Antibody Fv variants against Staphylococcus aureus NrdI

Target, the protein NrdI: MKIIYFSFTGNVRRFIKRTELENTLEITAENCMEPVHEPFIIVTGTIGFGEVPEPVQSFLEVNHQYIRGVAASGNRNWGLNFAKAGRTISEEYNVPLLMKFELHGKNKDVIEFKNKVGNFNENHGREKVQSY

Starting Fv, numbered sequentially along each chain: VH: EVQLVESGGGLVQPGGSLRLSCAASGFLIMFYTMNWVRQAPGKGLEWVGQIRVLGPSSTTHYAESVKGRFTISRDDSKNSLYLQMNSLKTEDTAVYYCARLAWLLNREHYWGQGTTVTVSS VL: DIVMTQTPLSLSVTPGQPASISCKSSQSLLASNRRTYLNWVLQKPGQSPQRLIYEASNRDSGVPDRFSGSGSGTDFTLKISRVEAEDVGVYYCMQDRGYVTFGQGTKLEIK

This is the structural model for those sequences.
């Protein structure tokens, strides 16, 4: 499973590096509008009042048919807006919100993410969206 | 509440330079694509350009009529957007607006009051 | 660039009568997320532009229900069911699917 991620502050980048997963791609200026043509899980930060970063929105505009799940980073000081970008993407594209983590995540968050990615691959696809 | 306030307009001779400022409040510009739009006297709205957010970096895009002469920048510490205008021509005479325009899941539209630039001998 | 073409460019309407403005785009404004990136913007005399309609058919907050937007893909219409004096100004269609572009504008005047 390909992991697409975006990092404003380096938190998501550090989280992904700690997973040691190899099939990863960071969204950049050069690739945010390029098709990827394969299934992926997206991992994003949250901005403003729980908003999805614009580069992530641009990437999903081109690649929405391949998204299979989302994980989101946030700051718990935002209360109900904690990692809200994940819920927003999950609802808009009808994909599971796999997890939320704070900042660059704890070691338990890294382990949880790797387990969820592994289990998701074994199930061979989008959960609810594929069953439609 | 969101506000955008343009400043720096004035009278300038052809070939001159001018820098416009847009002070934002109620949101952080570092997270949003920001646009400049102008309107010549008695004419329609014309998009000038934008600065897009790409994490710690940004990219700029310009209408062909201003490309190479105008530069959009931002100062995140002042929460401000700038338009540097060089090699000004009489056809650059317009009211200049800064705007945060709707984008995908971010549906808000905000316009400033505009600042007037007159390019005349 | 996505070219936006408005018709008519000028409209003179008797108060209480309907008005209709057409806008055509050179490319589809329907994105893969099923949203339509077409806006209608009004600039009243001496004022900054203000949005009336977003996503082709949704009225912005505070916009009277005599304004309605319709259309899909490349063909869009703004209708005013009963024109009032306060409706005078220039109406623009505006797309934000790509780099922002505006129609030429339609000047609405009261006859």
């Amino acid at each position: 499973m390909k992991i697409i991620y975006f990092s404003f502050t380096g938190n998501v980048r550090r989280f992904i590096k700690r997973t040691e997963l190899e099939n990863t791609l960071e969204i950049t200026a050069e690739n945010c509008m390029e098709p990827v043509h394969e299934p992926f899980i997206i991992v994003t930060g949250t901005i403003g009042f729980g908003e999805v970063p614009e580069p992530v929105q641009s990437f999903l505009e081109v690649n929405h048919q391949y998204i299979r799940g989302v994980a989101a980073s946030g700051n718990r000081n935002w209360g109900l807006n904690f990692a809200k970008a994940g819920r927003t993407i999950s609802e808009e594209y009808n994909v599971p919100l796999l997890m939320k983590f704070e900042l660059h995540g704890k070691n338990k968050d890294v382990i949880e993410f790797k387990n969820k990615v592994g289990n998701f691959n074994e199930n061979h696809g989008r959960e609810k969206v594929q069953s439609y | 509440e969101v506000q955008l306030v343009e400043s720096g307009g004035g009278l300038v001779q052809p070939g001159g330079s001018l820098r416009l400022s847009c002070a934002a409040s109620g949101f952080l510009i570092m997270f949003y694509t920001m646009n400049w739009v102008r309107q010549a006297p008695g004419k329609g709205l014309e998009w000038v350009g934008q600065i897009r957010v790409l994490g710690p970096s940004s990219t700029t895009h310009y209408a062909e009529s201003v490309k190479g002469r105008f530069t959009i920048s931002r100062d995140d510490s002042k929460n401000s957007l700038y338009l540097q205008m060089n090699s000004l021509k009489t056809e650059d005479t317009a009211v200049y607006y800064c705007a945060r325009l709707a984008w995908l899941l971010n549906r808000e539209h905000y316009w400033g009051q505009g600042t007037t630039v007159t390019v005349s001998s | 660039d996505i070219v936006m073409t408005q018709t008519p460019l000028s409209l003179s309407v008797t108060p209480g009568q309907p008005a209709s403005i057409s806008c055509k785009s050179s490319q589809s404004l329907l994105a893969s997320n099923r949203r339509t990136y077409l806006n209608w913007v009004l600039q009243k005399p001496g004022q900054s532009p203000q949005r009336l309609i977003y996503e082709a058919s949704n009225r912005d907050s505070g916009v009277p229900d005599r304004f309605s937007g319709s259309g899909s893909g490349t063909d869009f219409t703004l209708k005013i069911s009963r024109v009032e004096a306060e409706d005078v100004g220039v109406y623009y269609c505006m797309q934000d699917r790509g780099y922002v572009t505006f129609g030429q504008g339609t000047k609405l005047e009261i006859k």

All structures and outcomes described here are model predictions, and none comes from an experiment.

1. What happens when the starting Fv takes heavy-chain G55A/W103G and light-chain A31G/R35K? Prediction: The variant ranks worse, so the starting Fv remains the baseline. The mutations add a methyl group in CDR-H2, remove a large ring from CDR-H3 and trim CDR-L1 side chains. Neither Fv can be placed reliably on the target, so contacts cannot explain the difference.

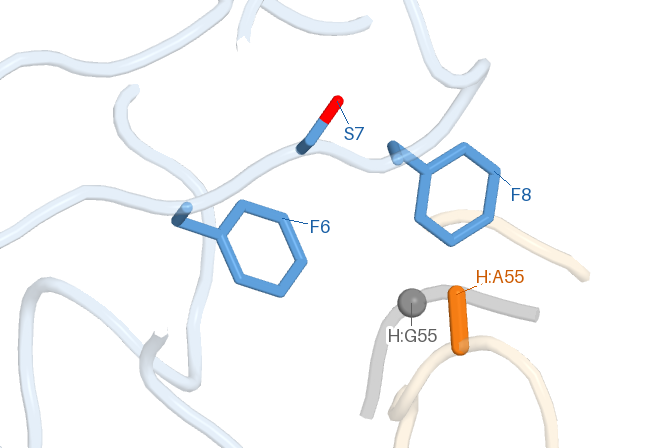
Heavy-chain G55A near target F6, S7 and F8, with the old side chain in gray, the new one in orange and target residues in blue. Throughout, dashed lines are the polar contacts of just the one model drawn; the text counts only contacts that most of the models share.

2. How does heavy-chain R52Y/G55V/L105Y compare with the starting Fv? Prediction: It is disfavored by the calculation. Tyrosines replace a positive residue in CDR-H2 and an aliphatic one in CDR-H3, while valine replaces a flexible glycine. The binding mode stays uncertain, and so does the cause.

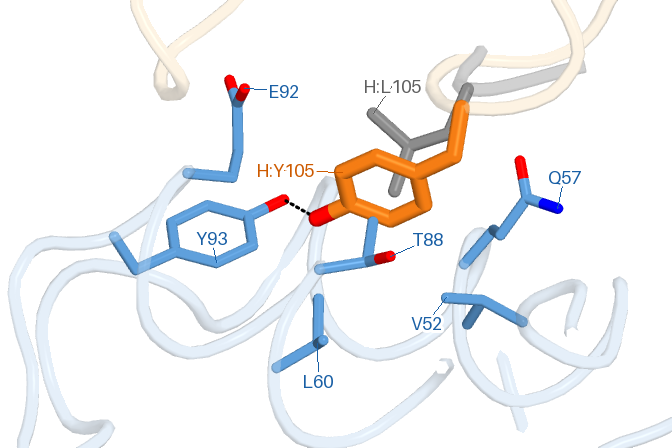
Heavy-chain L105Y among target V52, Q57, T88 and Y93.

3. What comes of heavy-chain M30Q/V53S with light-chain N33S? Prediction: The variant is superior by the score and becomes the baseline. A defined binding mode now appears, in which light-chain S33 in CDR-L1 hydrogen-bonds to target E61. Heavy-chain Q30 only grazes target F8, and heavy-chain S53 brushes target F8, E54 and P55. Small hydroxyl side chains may suit this acidic surface, though no mutation can be credited alone.

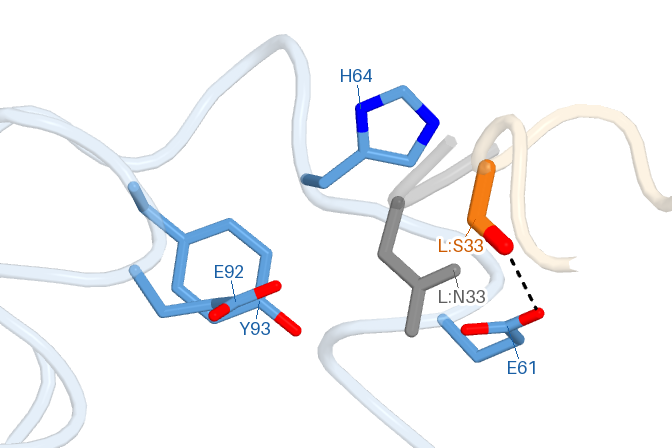
Light-chain N33S beside target E61, H64, E92 and Y93.

4. How does this baseline respond to heavy-chain W103G and light-chain S32P/R35K/Y37F? Prediction: The combination is predicted to be severely damaging. In the baseline, heavy-chain W103 rests against target E54, light-chain R35 forms salt bridges with target E61 and E92, and light-chain Y37 hydrogen-bonds to target E61. The variant has no dependable placement. Losing the indole and the tyrosine hydroxyl could each contribute, as could a proline constraining CDR-L1.

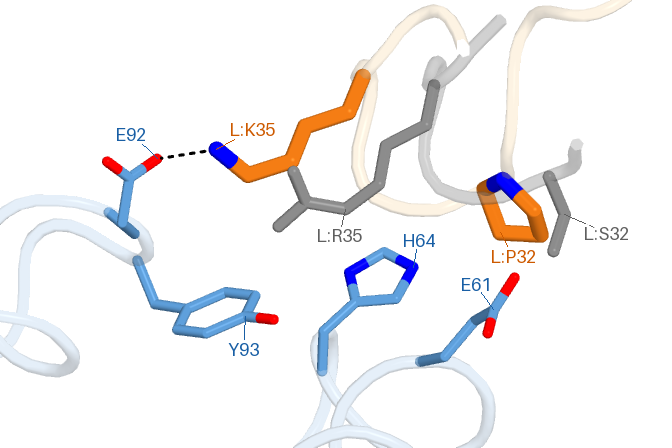
Light-chain S32P/R35K with target E61, H64, E92 and Y93.

5. What does heavy-chain L104N, in CDR-H3, do alone? Prediction: Predicted affinity is lower. The leucine lies against Q57 and E61 on a target helix, and with asparagine the complex is no longer well defined. Since the residues are similar in size, nonpolar character probably matters here: even glutamine and glutamate have carbon stems that a leucine can cover.

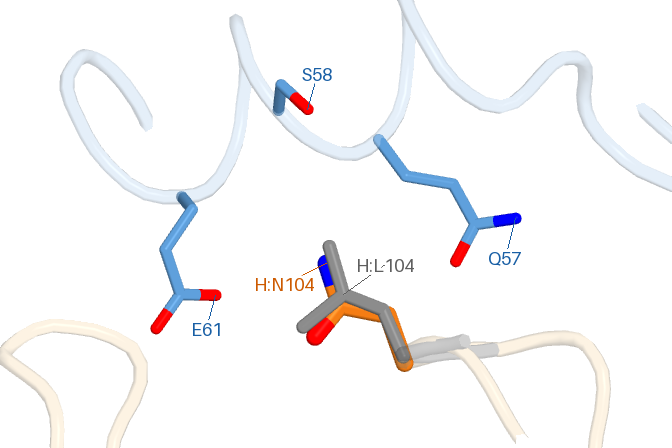
Heavy-chain L104N next to target Q57, S58 and E61.

6. Where does heavy-chain T33H/S53T/L54W/W103R rank? Prediction: It ranks worse than the baseline. Heavy-chain W54 extends the leucine's contact with target A29 to C32 and P55, and heavy-chain R103 trades packing on target E54 for a salt bridge to target E61. However, heavy-chain H33 merely leans on target E54, which the threonine holds through backbone and side-chain hydrogen bonds. Light-chain S33 also shifts its hydrogen bonding from target E61 to H64. These losses may outweigh the gains.

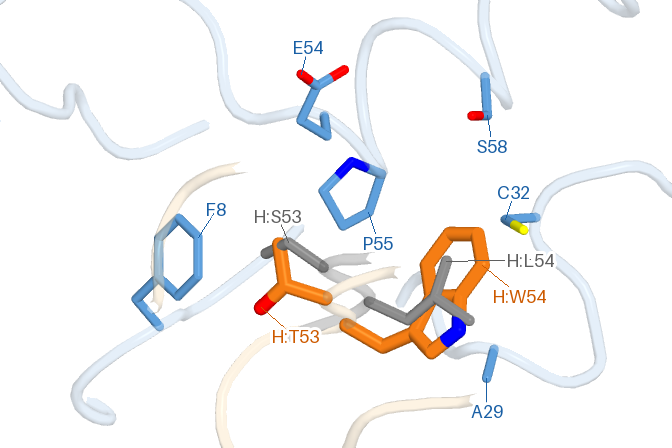
Heavy-chain S53T/L54W with target F8, A29, C32, E54 and P55.

7. What is the effect of heavy-chain S53L/W103T? Prediction: The calculation strongly disfavors the pair. Both original residues sit by target E54, and the variant finds no convincing orientation. Leucine may crowd the serine's site, while threonine cannot supply the broad face of a tryptophan.

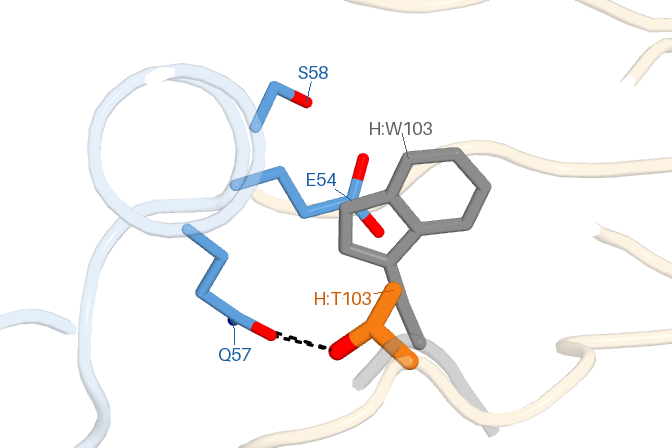
Heavy-chain W103T near target E54, Q57 and S58.

8. How does heavy-chain Y32R/W103S/E108T fare? Prediction: It is far inferior by the score. Heavy-chain Y32, in CDR-H1, contacts target I47 and E51 in the baseline and hydrogen-bonds to the latter, whereas heavy-chain E108 has no lasting partner. The variant cannot be docked with confidence. Its more positive charge might seem to suit an acidic site, but apparently does not make up for the lost rings.

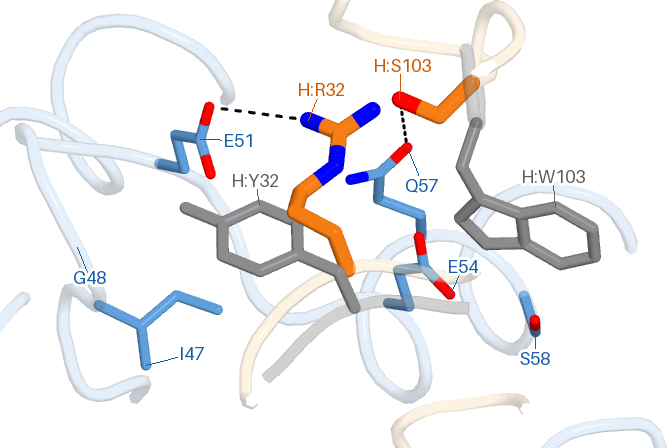
Heavy-chain Y32R/W103S with target I47, E51, E54 and Q57.

9. What follows from heavy-chain W103G/E108S with light-chain R35K? Prediction: Predicted affinity is much lower. The binding mode becomes uncertain, with glycine leaving no side chain to cover target E54. Lysine keeps its charge but lacks arginine's broad guanidinium group, which may be better at spanning target E61 and E92. These effects cannot be separated here.

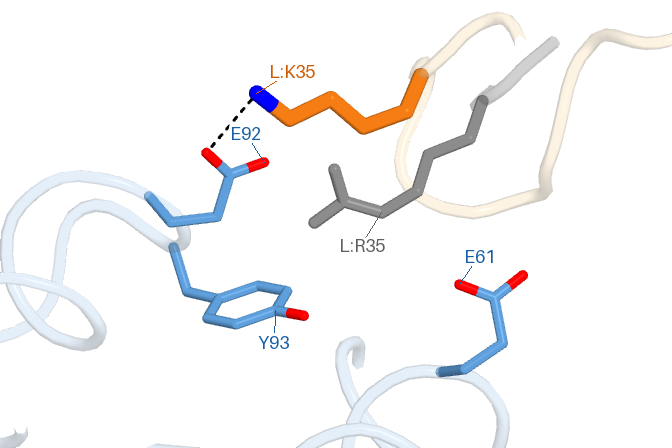
Light-chain R35K beside target E61, E92 and Y93.

10. What if tyrosines enter through heavy-chain N106Y and light-chain R35Y? Prediction: The pair is predicted to be tolerated, ranking about level, and the baseline stays. Heavy-chain Y106 keeps the asparagine's contact with target E51 and its hydrogen bond to the target V52 backbone, but packs against target Q57 instead of hydrogen-bonding to it. Light-chain Y35 gives up the salt bridges to target E61 and E92. They seem dispensable in this setting, perhaps offset by changes such as a new hydrogen bond from heavy-chain S53 to target E54.

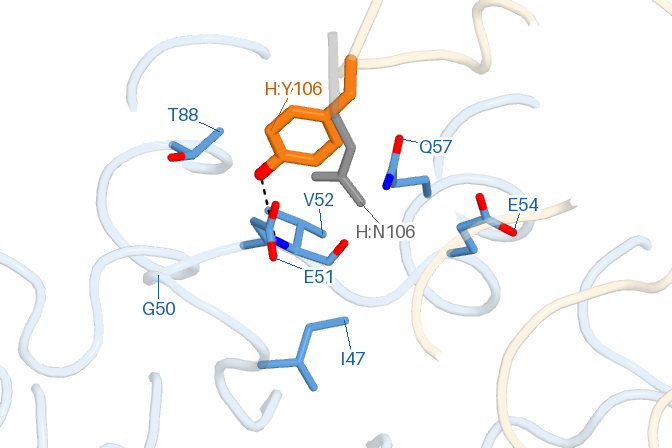
Heavy-chain N106Y among target E51, V52, E54 and Q57.

11. How does heavy-chain W103G do alongside light-chain Y37L? Prediction: The variant ranks far worse. It lacks both the ring that covers target E54 and the hydroxyl that reaches target E61, and no clear complex emerges. Light-chain R35 is intact, so a large drop can occur without the lysine substitution.

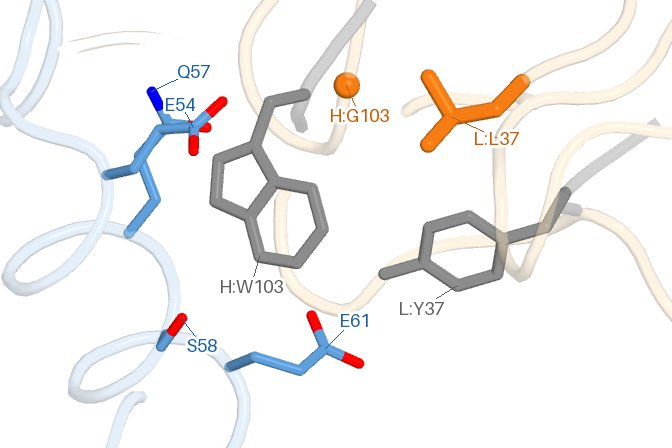
Heavy-chain W103G and light-chain Y37L with target E54, Q57, S58 and E61.

12. What about heavy-chain S53V/A102G/W103G with light-chain R35K? Prediction: This set is heavily disfavored by the calculation. The Fv's position on the target is again unresolved. Heavy-chain A102 has no stable contact to lose, but adjacent glycines may loosen CDR-H3, adding to the loss of the tryptophan. Valine also returns a nonpolar branch to the neighborhood of target E54.

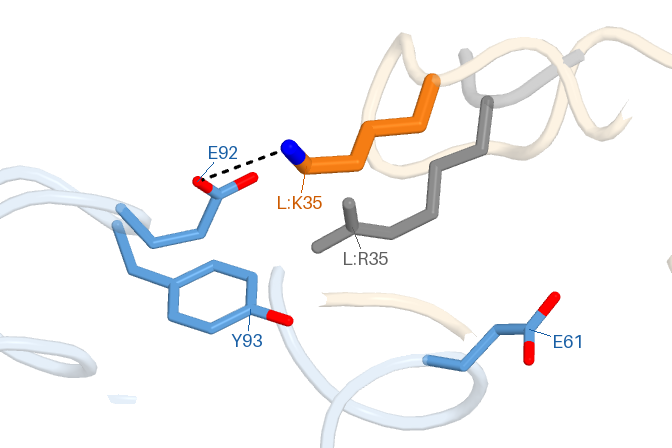
Light-chain R35K shown with target E61, E92 and Y93.

13. What does removing a hydroxyl through heavy-chain Y32F do? Prediction: Predicted affinity is essentially unchanged, and the baseline keeps its tyrosine. Phenylalanine still lies against target E51, without the hydrogen bond or the contact with target I47. Meanwhile, heavy-chain S53 gains packing and a hydrogen bond with target E54. The tyrosine's bond therefore appears either minor or easily compensated.

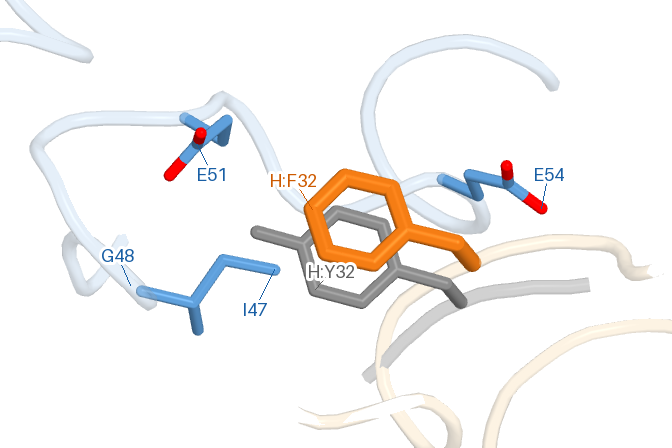
Heavy-chain Y32F near target I47, G48, E51 and E54.

14. How does heavy-chain F31E/S57G compare? Prediction: It ranks slightly better and is carried forward as the baseline. In CDR-H1, heavy-chain E31 preserves the phenylalanine's contacts with target F8 and I47 and adds a hydrogen bond to the target G48 backbone. In CDR-H2, glycine gives up only a glancing contact with target A29. The added bond is a plausible source of the gain, but so is altered loop flexibility.

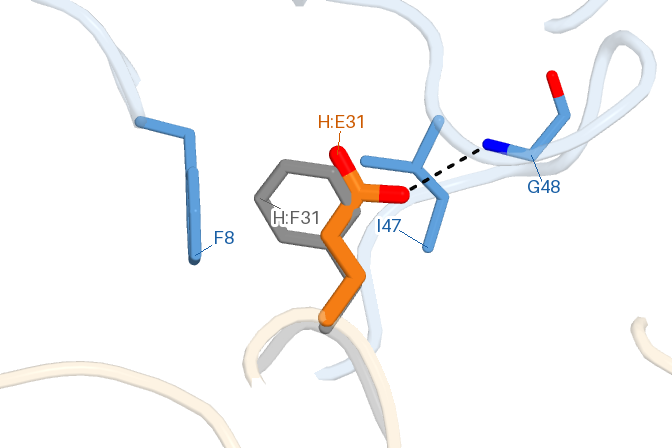
Heavy-chain F31E beside target F8, I47 and G48.

15. What results from heavy-chain W103L with light-chain R35Y? Prediction: The variant is inferior by the score. Leucine touches target E54 and Q57, as the tryptophan does, but neighboring heavy-chain L104 loses target Q57 and E61, and heavy-chain L105 loses target T88. Light-chain Y35 replaces the salt bridges with packing against target E61 and hydrogen bonds to target E92 and Y93. Because that tyrosine is tolerated in variant 10, poorer seating of CDR-H3 is the likelier cause, although the backgrounds differ.

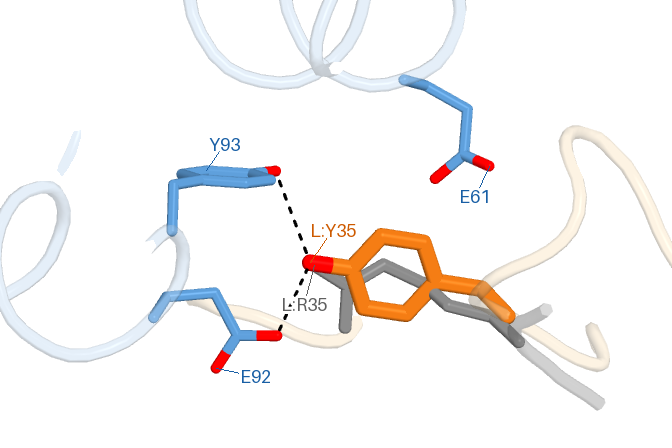
Light-chain R35Y next to target E61, E92 and Y93.

16. How does the Fv respond to heavy-chain Q30M/Y32V in CDR-H1? Prediction: It ranks about the same, and the baseline is retained. Methionine makes lighter contact with target F8 than glutamine does. Valine loses the tyrosine's hold on target I47 and E51 and only skims target E54. Heavy-chain E108 now meets target F49 but also approaches the like-charged target E51. The contacts do not readily explain why so little changes overall.

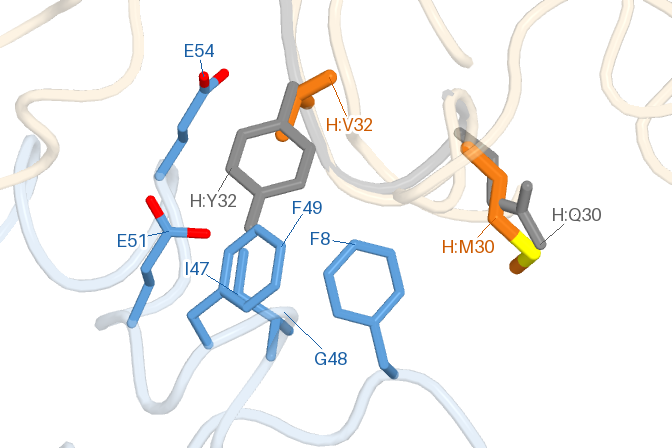
Heavy-chain Q30M/Y32V with target F8, I47, F49, E51 and E54.

17. What happens with heavy-chain G55A/P56M/L101F and light-chain S32N? Prediction: The set is predicted to be slightly advantageous and becomes the baseline. Previously unengaged CDR-H2 positions now reach the target: heavy-chain A55 nestles against target F6, F8 and P55, and heavy-chain M56 against target C32, E54 and P55. Heavy-chain F101 and light-chain N32 make no persistent contact. Elsewhere, heavy-chain R107 gains a salt bridge to target E92, and heavy-chain N106 loses its hydrogen bond to target Q57. Covering the largely nonpolar patch may account for the gain, though no mutation is isolated.

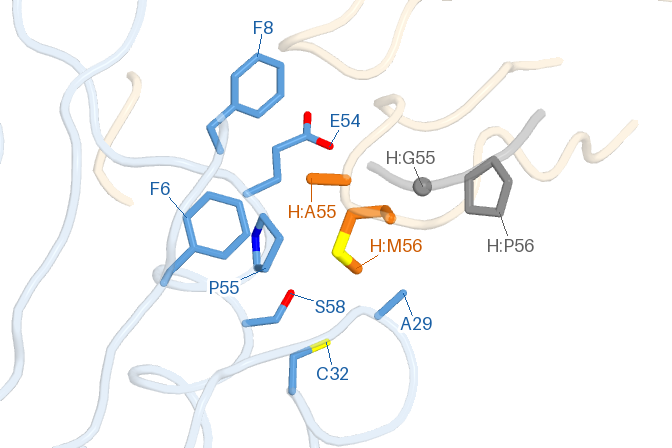
Heavy-chain G55A/P56M with target F6, F8, C32, E54 and P55, the old binder overlaid on the new pose.

18. Where does heavy-chain Y32H/M56N with light-chain S33N/R35K stand? Prediction: Its predicted affinity is far lower. No trustworthy binding mode remains. The mutations replace the methionine on the target C32 and P55 patch with a shorter polar residue, change the ring at target E51, and alter serine and arginine partners of target E61. Since heavy-chain position 32 tolerates phenylalanine and valine, the other mutations are the stronger suspects.

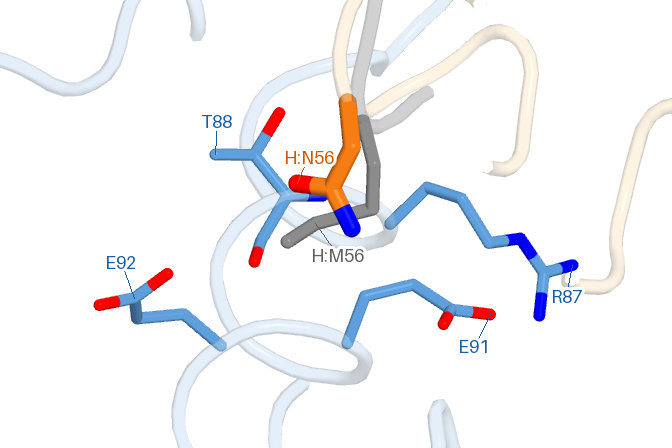
Heavy-chain M56N with target R87, T88, E91 and E92, the old binder overlaid on the new pose.

19. What does heavy-chain E31G do alone? Prediction: It is slightly favored by the calculation and is kept. Glycine gives up the glutamate's packing against target F8 and I47 and its hydrogen bond to target G48. Heavy-chain L28, S53 and L105 gain contacts with target G48, E54 and Y93, respectively, while losses include the salt bridge from heavy-chain R100 to target E51. Removing a negative charge near an acidic surface, or letting the loop resettle, may be worth more than the lost interactions.

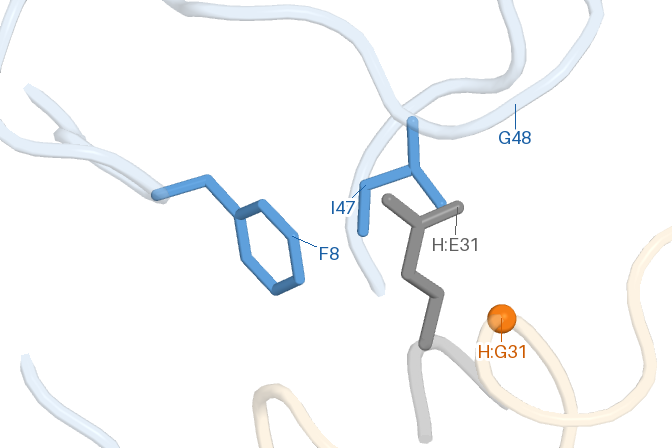
Heavy-chain E31G near target F8, I47 and G48.

Variant 19 is the best overall and ranks far better than the starting Fv, with moderate confidence in its modelled interface. It carries heavy-chain M30Q/F31G/V53S/G55A/P56M/S57G/L101F and light-chain S32N/N33S.

Final Fv: VH: EVQLVESGGGLVQPGGSLRLSCAASGFLIQGYTMNWVRQAPGKGLEWVGQIRSLAMGSTTHYAESVKGRFTISRDDSKNSLYLQMNSLKTEDTAVYYCARFAWLLNREHYWGQGTTVTVSS VL: DIVMTQTPLSLSVTPGQPASISCKSSQSLLANSRRTYLNWVLQKPGQSPQRLIYEASNRDSGVPDRFSGSGSGTDFTLKISRVEAEDVGVYYCMQDRGYVTFGQGTKLEIK

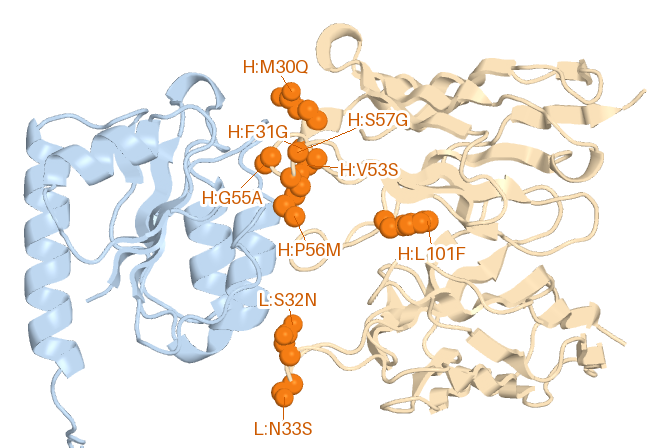
The whole final complex, with the target in pale blue, the binder in pale orange and side chains that differ from the start as orange spheres.

What does NrdI want from a binder? The predictions favor a bulky, nonpolar CDR-H3 tip, with heavy-chain W103 and L104 along the target helix from E54 to E61 and heavy-chain L105 reaching target V52, T88 and Y93. They also lean toward nonpolar CDR-H2 residues, heavy-chain L54, A55 and M56, over target F8, A29, C32 and P55.

Around this packing, the favored designs meet the target's glutamates with hydroxyls and arginines. Heavy-chain T33 and S53 hydrogen-bond to target E54, light-chain Y37 to target E61, and light-chain R34 and R35 pair with target E61 and E92, the latter also met by heavy-chain R107. Heavy-chain positions 30 to 32 are more forgiving, and position 31 needs no side chain.

The predictions argue against making heavy-chain L104 polar, as asparagine does. Every variant that replaces heavy-chain W103 or light-chain Y37, or carries light-chain R35K, also ranks worse, although those mutations always come with others. New contacts alone do not ensure higher predicted affinity, especially when existing CDR-H3 packing is lost in the exchange.